# Design review: a minibinder for the InsK transposase

The starting design is an 88-residue minibinder that lays three strands and their loops against InsK, the putative transposase of insertion sequence IS150 from Gammaproteobacteria. Every structure and outcome here is computed, not measured.

Target, possibly a single domain: MPCSKREEKAGKKQGSSKGLRERCCLSDLLKAAGMPKSVFYYHREKLGDKDKHADLKQRITKLYHQHKGRYGYRRITAALKQLGSHYNHKLIAKLMRHLNLSARIRRQRYRSYKGVQGKIAKNYLKRQFHADRPNTRWLTDITEFKVGDHKLYLSPILDCYNNEIISYTLSKRPTYDLVSKMLDKALDKIDTHQNNRLMLHSDQGWHYQMRPFSKALKQHGIKQSMSRKGNCLDNALMEGFFGTLKCETIYIEKPKSIEQLEQQIHEYMHYYNNERIQLKLKGLSPVQYRTQSLV

Starting design: MSKKLKLKIALIAYVKSEFNIDDDLVVEDIYSSPSIFVLRLRSKDKNFSFSFFVNKNDLSKITLYVTEKGKPTKKIDVSEELKKYLKS

The two are predicted to dock like this:
């Protein structure tokens, strides 16, 4: 049987070291391997299907590592859509399983209210924290990180419109400066001429009860709101952000120092606002959602 | 002129030159600790967001995260490029 000289050589067996493209005597190779032609063409057809997806698998792998393994198949599908490529999410899920790629974080693991809170949080978020426009309802809270015997405190402002982090401060000490510097940066970003309906919501923490804090809000026309004691639903959106942040940073790569933790958090804030796809934002990042919807 | 101001000016000049940004950039954040300096910039048209991370213990390590609207974020080591802007 004549070999096609244009056909790539199938010399993966030792006796087939003849290179593979420039000459191929297929019948000789199959005879040496003890393989019927029908078996060869059946596997070639399957490999053709696998080869057909080779470029997509490479793109999936690149996106997966670009996002540090944070994305499951739904966000990978959405990321491909952002790049102009539309694929069925079931295909993407199948290919990711074949590649042994899954989201490195367990999002369900940090939801202490799993089935019930998940449903309740969606309903309450739509009813209690829904915002139709940017800069109408802001949330703030403080979370703690530990590295050995050291602590780091994060104080962010989150916009309920698109879950965007408007400003934040990190400090080793939970002093008033932790929240005052955060607020000052947020106030510098807003146009006070156009934000006469903005509300900032917090818990009843002592930081938010400080007179300078309330005065700054009043001077900028911002209504101050505080949750009632024991109302866990008031903070669900912020708790979601803190959980996501921790799951996608320190639980994936445990920091060895406060300095490394600071760097991880600062890098994550850029990623979160500008790149991290949220399915609830129609497959867009917070900044993309805010700017694309208004163009 | 303080070292932070010199660095801020150099980072802004680099970004304007490398990304052909004619308008002034909006400074969204400046953060400084003993170990790290962070500068966040945004173009006025909101098409670009930039975050610089400067390791104060090793100035040969300056990282830029760039997000252009509709594109994934790029991470760029800009240490060598910035030497041009830090030399008078």
């Amino acid at each position: 049987m004549p070999c096609s000289k244009r056909e790539e050589k199938a010399g993966k067996k030792q006796g087939s070291s003849k290179g593979l493209r420039e000459r191929c005597c297929l019948s000789d190779l199959l005879k040496a391997a003890g393989m019927p032609k029908s078996v060869f063409y059946y596997h070639r057809e399957k490999l053709g299907d696998k080869d057909k997806h080779a470029d997509l698998k490479q793109r999936i792998t690149k996106l997966y590592h670009q996002h540090k393994g944070r994305y499951g198949y739904r966000r990978i599908t959405a990321a491909l859509k952002q790049l102009g490529s539309h694929y069925n999410h079931k295909l993407i899920a199948k290919l990711m399983r074949h590649l042994n790629l899954s989201a490195r974080i367990r999002r369900q693991r940090y939801r202490s209210y799993k089935g019930v809170q998940g449903k309740i949080a969606k309903n309450y978020l739509k009813r209690q924290f829904h915002a139709d426009r940017p800069n109408t309802r802001w949330l703030t809270d403080i979370t703690e990180f530990k590295v050995g015997d050291h602590k780091l405190y994060l104080s962010p402002i989150l916009d309920c419109y698109n879950n965007e982090i408007i400003s934040y401060t990190l400090s080793k000490r939970p002093t008033y400066d932790l929240v005052s510097k955060m607020l000052d940066k947020a106030l510098d970003k807003i146009d006070t001429h156009q934000n006469n309906r903005l509300m900032l919501h917090s818990d009843q923490g002592w930081h938010y009860q400080m007179r300078p804090f309330s005065k700054a809000l009043k001077q900028h026309g911002i209504k101050q709101s505080m949750s009632r004691k024991g109302n866990c639903l008031d903070n669900a959106l912020m708790e979601g952000f803190f959980g996501t942040l921790k799951c996608e940073t320190i639980y994936i790569e445990k920091p060895k120092s406060i300095e490394q933790l600071e760097q991880q958090i600062h890098e994550y804030m850029h990623y979160y606002n500008n790149e991290r796809i949220q399915l609830k934002l129609k497959g867009l990042s917070p900044v993309q959602y805010r700017t694309q919807s208004l163009v | 002129m303080s070292k932070k101001l010199k660095l801020k000016i150099a980072l802004i000049a680099y970004v304007k030159s490398e990304f052909n940004i004619d308008d002034d950039l909006v400074v969204e954040d400046i953060y400084s600790s003993p170990s790290i300096f962070v500068l966040r910039l945004r173009s006025k048209d909101k098409n670009f967001s930039f975050s610089f991370f400067v390791n104060k213990n090793d100035l040969s390590k300056i990282t830029l995260y760039v997000t252009e609207k509709g594109k994934p974020t790029k991470k760029i080591d800009v240490s060598e490029e910035l030497k041009k802007y830090l030399k008078s």

The binder's strands cross a target helix bearing Glu262, His266, Glu267, His270 and Asn274. Binder Arg40 reaches Tyr168 on a target strand, and binder Asp29 pairs with target Lys185. Residues numbered above 88 are the target's; lower numbers are the binder's unless stated. Each mutant is built on and compared with the baseline, the best design so far.

## 1. Ser51 to Tyr and Tyr65 to His

Ser51, on the second strand, hydrogen-bonds to target His270. Tyr65, on the third, packs against His270 and Glu267 and hydrogen-bonds to the latter. The pair is expected to hurt badly, and no reliable binding mode emerges. Tyrosine may be too bulky at 51, though neither mutation is tested alone.

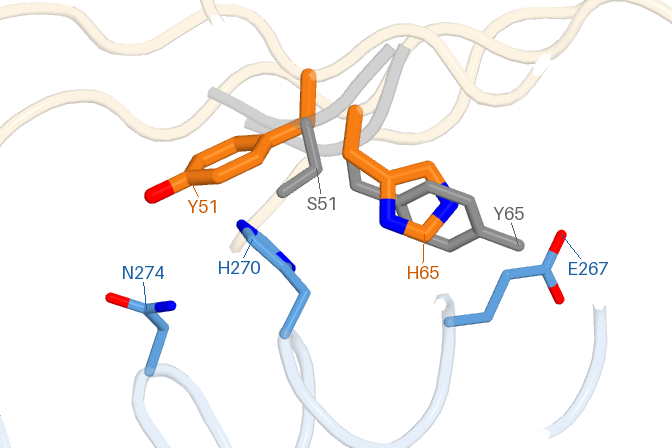
Ser51 to Tyr and Tyr65 to His near Glu267, His270 and Asn274, with old side chains gray, new ones orange and target residues blue. Here and below, any dashes link polar atoms that lie close in one sampled model; the discussion ignores those that don't recur across predictions.

## 2. Arg40 to Thr and Pro72 to His

First-strand Arg40 hydrogen-bonds to Tyr168 and the His266 backbone, while loop residue Pro72 grazes the target's Gln66 and Glu275. These mutations are expected to hurt severely, leaving the binder's placement uncertain. Threonine is probably too short to bridge strand and helix as arginine does, but His72 may share the blame.

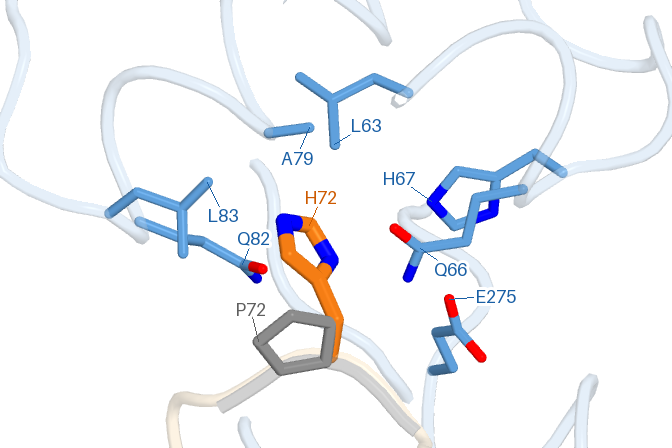
Pro72 to His near target Gln66, Gln82 and Glu275, with the mutant laid onto the earlier pose.

## 3. Tyr65 to Leu

This mutation removes the ring that rests on Glu267 and His270, along with its hydrogen bond to Glu267. It is expected to help greatly and becomes the baseline. Leucine keeps both packing contacts, and Lys75 gains a salt bridge to Glu267, although the Tyr31 bond to Glu262 and the Arg40 packing on Tyr168 disappear. A smaller side chain may simply fit this helix better.

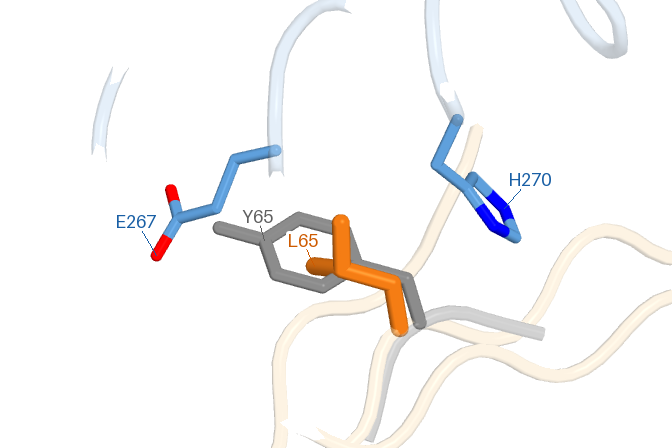
Tyr65 to Leu beside target Glu267 and His270.

## 4. Asp29 to His

Asp29 forms a salt bridge from its loop to target Lys185. Histidine here is expected to hurt substantially, and the binder no longer docks convincingly. The negative charge probably anchors this loop.

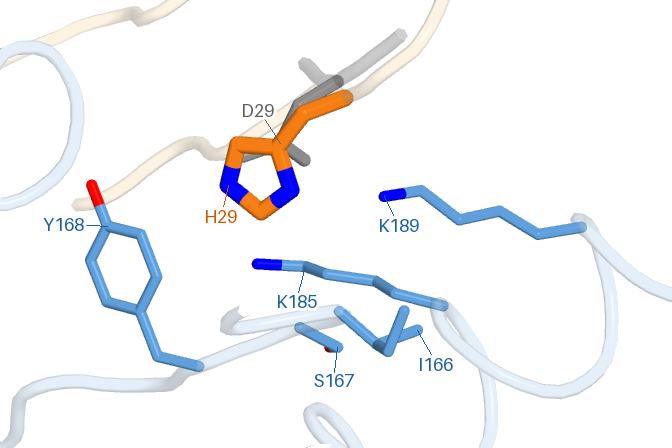
Asp29 to His near target Tyr168, Lys185 and Lys189.

## 5. Ser35 to Leu

In the baseline, loop residue Ser35 hydrogen-bonds to Glu262. The swap is expected to hurt. Leucine packs against Glu259 instead, likely a poor trade for a hydroxyl that suits this acidic patch.

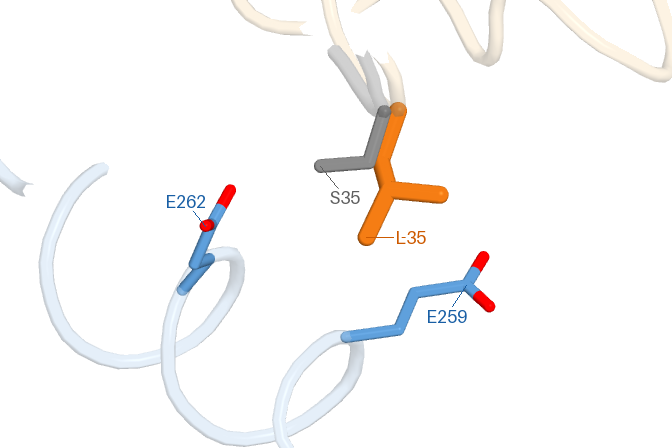
Ser35 to Leu beside target Glu259 and Glu262.

## 6. Glu28 to Gln and Asp29 to Asn

Two loop acids become amides: Glu28, whose backbone hydrogen-bonds to Lys189, and Asp29, the partner of Lys185. Together they are expected to hurt considerably. Gln28 only brushes Lys189 and Arg290, and Asn29 only brushes Ile166 and Lys189. With side-chain size nearly unchanged, lost charge is the likely cause.

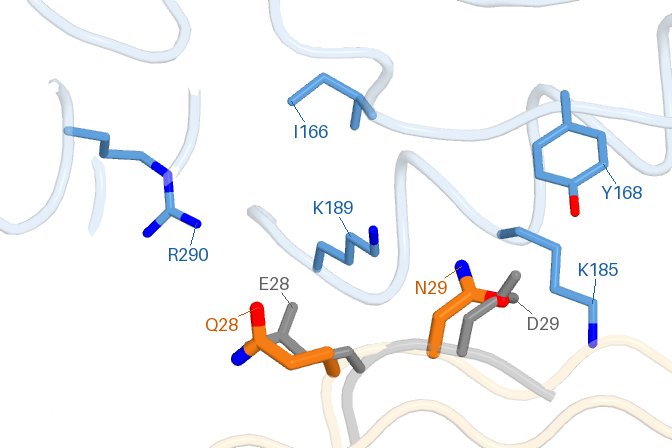
Glu28 to Gln and Asp29 to Asn near target Lys185, Lys189 and Arg290.

## 7. Val38 to Ala and Phe50 to Tyr

Val38 packs against His266 from the first strand, and Phe50 makes slight contact with His270 from the second. This mutant is expected to hurt a great deal. The binder docks differently, with Ala38 skimming His270 and Tyr50 holding no lasting contact. Lost packing on His266 is plausible, but the two effects cannot be separated.

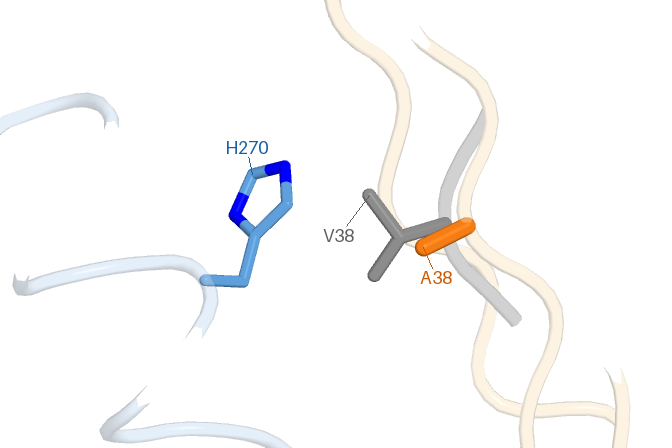
Val38 to Ala near target His270, with the old binder laid onto the new pose.

## 8. Lys46 to Arg

Lys46 lies in a loop and leans on target Thr291. Arginine is expected to make little difference, so the baseline stands. It keeps that contact and sits near the like-charged Arg290, while Arg42 loses its own proximity to Arg290. One repulsion may replace another.

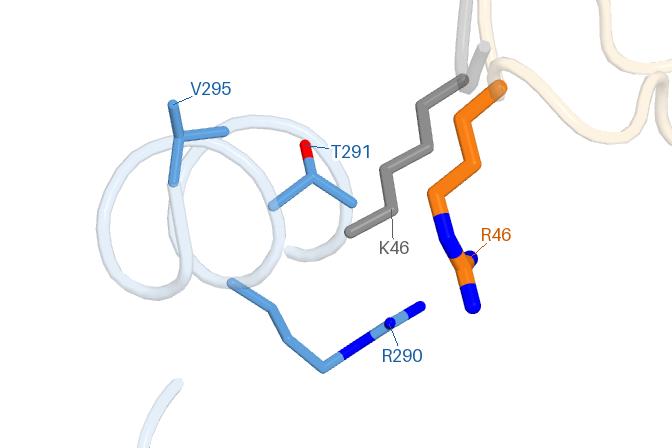
Lys46 to Arg near target Arg290, Thr291 and Val295.

## 9. Lys46 to Asn

The same lysine on Thr291 now becomes a short, neutral amide. This is expected to help, and the mutation is carried forward. Asn46 still packs on Thr291, so the contacts do not explain the gain. Less positive charge in the vicinity of Arg290 is one possibility.

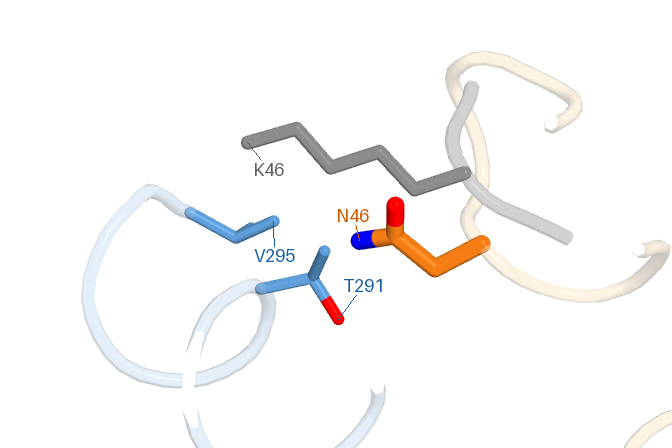
Lys46 to Asn near target Thr291 and Val295.

## 10. Arg42 to Tyr

First-strand Arg42 touches Thr291 and lies close to the like charge of Arg290. Replacing it is expected to hurt markedly. Tyr42 finds no stable partner and the binder shifts, gaining a Glu28 salt bridge to Lys189 but losing the one from Asp29 to Lys185. Any relief from repulsion seems outweighed by the disturbed fit.

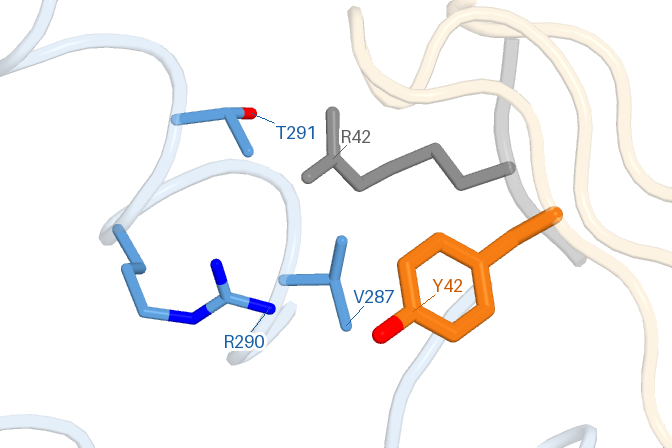
Arg42 to Tyr near target Val287, Arg290 and Thr291.

## 11. Tyr31 to Ser and Leu65 to His

Loop residue Tyr31 packs on Tyr168 and His266 and hydrogen-bonds to the Leu170 backbone. Leu65 rests on Glu267 and His270. The combination is expected to help, and both mutations enter the baseline.

Ser31 still touches Tyr168, and His65 keeps leucine's contacts, though the Lys75 salt bridge and Glu28 backbone bond go. Ile30 now packs on Ile166 and Ser167 and pairs its backbone with Tyr168. Removing the bulky ring may let the loop settle along the target strand, but neither mutation can be credited alone. Since His65 is tolerated here, suspicion in the first mutant falls on Tyr51.

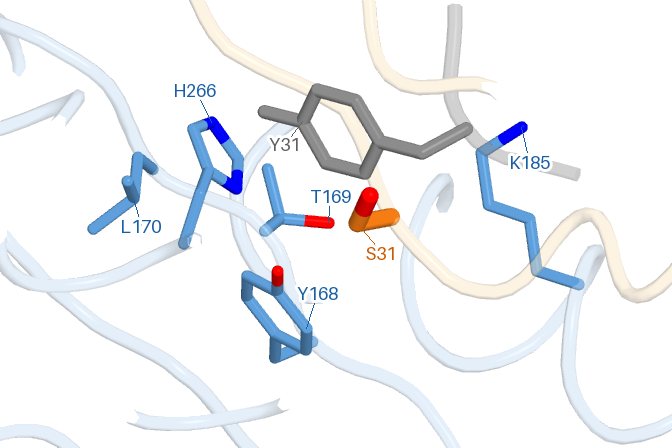
Tyr31 to Ser near target Tyr168, Leu170 and His266.

## 12. Ile30 to Met and Val38 to Ser

Ile30 packs against Ile166, Ser167, Tyr168 and Lys189, with a backbone bond to Tyr168, while Val38 contacts His266. Changing both is expected to hurt. Ser38 still reaches His266, but Met30 makes only a backbone bond to Lys185. Ser32 loses its backbone pairing with Tyr168 and Leu170, suggesting that the loop peels off the strand.

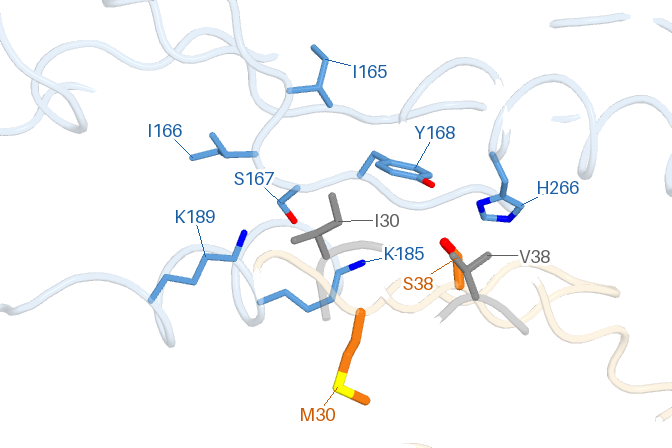
Ile30 to Met and Val38 to Ser near target Ile166, Tyr168, Lys185 and His266.

## 13. His65 to Asn and Pro72 to Ile

His65 packs on Glu267 and His270, and Pro72 now rests on the target's Gln66. The double mutation is expected to hurt heavily. Neither new residue keeps a consistent contact, and the hydrogen bonds from Arg40 to Tyr168 and Ser49 to Asn274 vanish. Asparagine may offer too little packing surface, or the loop may need proline's rigidity.

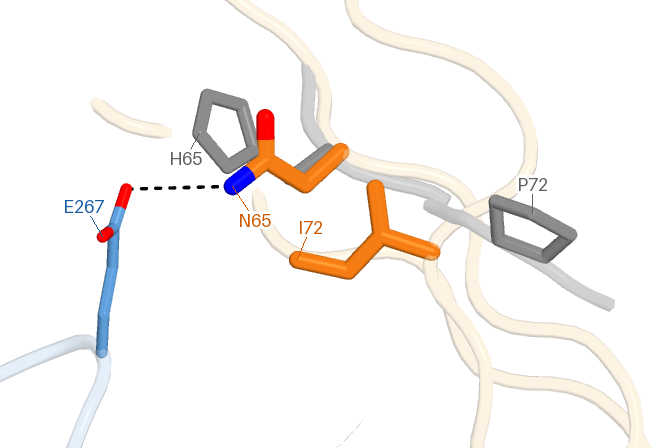
His65 to Asn and Pro72 to Ile, with target Glu267 drawn and the old binder laid onto the new pose.

## 14. Val38 to Ile

Val38, still against His266, gains one methyl group. That is expected to hurt, and the baseline stays. Ile38 keeps the contact, but the binder shifts and Ile30 loses its packing on Ile166 and Ser167 and its backbone bond to Tyr168. The extra bulk probably pushes the loop out of place.

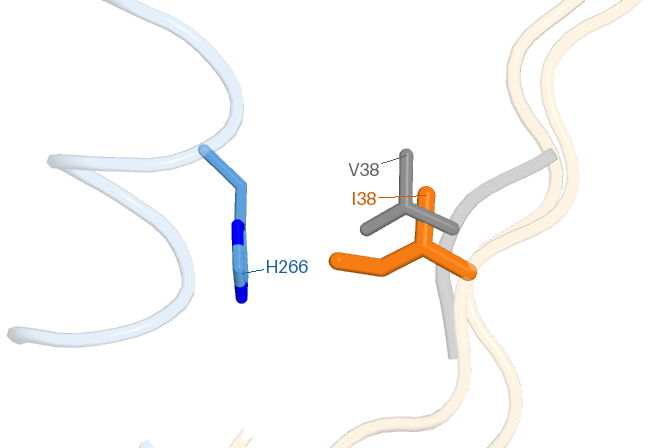
Val38 to Ile against target His266.

## The resulting design

The best design is mutant 11, which differs from the start by Tyr31 to Ser, Lys46 to Asn and Tyr65 to His. Its interface is confidently modelled, and the changes together are expected to help greatly.

Final design: MSKKLKLKIALIAYVKSEFNIDDDLVVEDISSSPSIFVLRLRSKDNNFSFSFFVNKNDLSKITLHVTEKGKPTKKIDVSEELKKYLKS

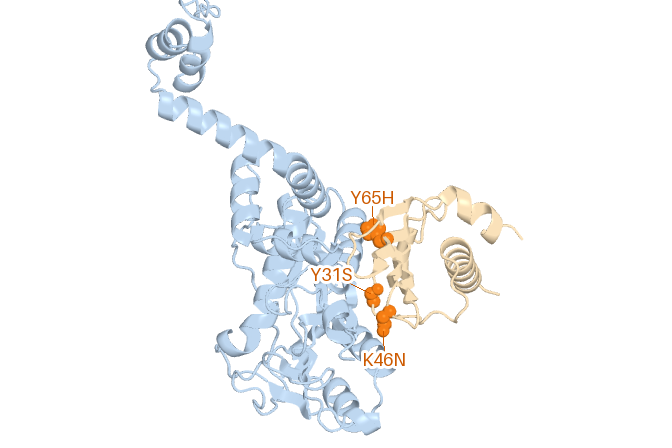
The final complex, with the target pale blue, the binder pale orange and the changed side chains as orange spheres.

## What this target wants

The predictions favor a loop lying along the target strand, with Ile30 packed against it, a small residue at 31, and backbone bonds to Tyr168 and Leu170. Around it, they favor an acid at 29 for Lys185, serines at 33 and 35 for Glu262, and Arg40 linking Tyr168 to the helix.

On that helix, they favor valine at 38 against His266, backed by Phe53, and leucine or histidine at 65 over Glu267 and His270. Small hydroxyl side chains at 49, 51, 67 and 73 supply hydrogen bonds to His270, Asn274 and Glu275. Near Thr291, neutral asparagine is preferred at 46, yet arginine fares far better than tyrosine at 42.

The predictions argue against neutralizing Asp29, putting leucine at 35 or enlarging Val38. Shrinking Val38, adding bulk at 51 and replacing Ile30, Arg40 or Pro72 also look risky, though each is seen only alongside another mutation.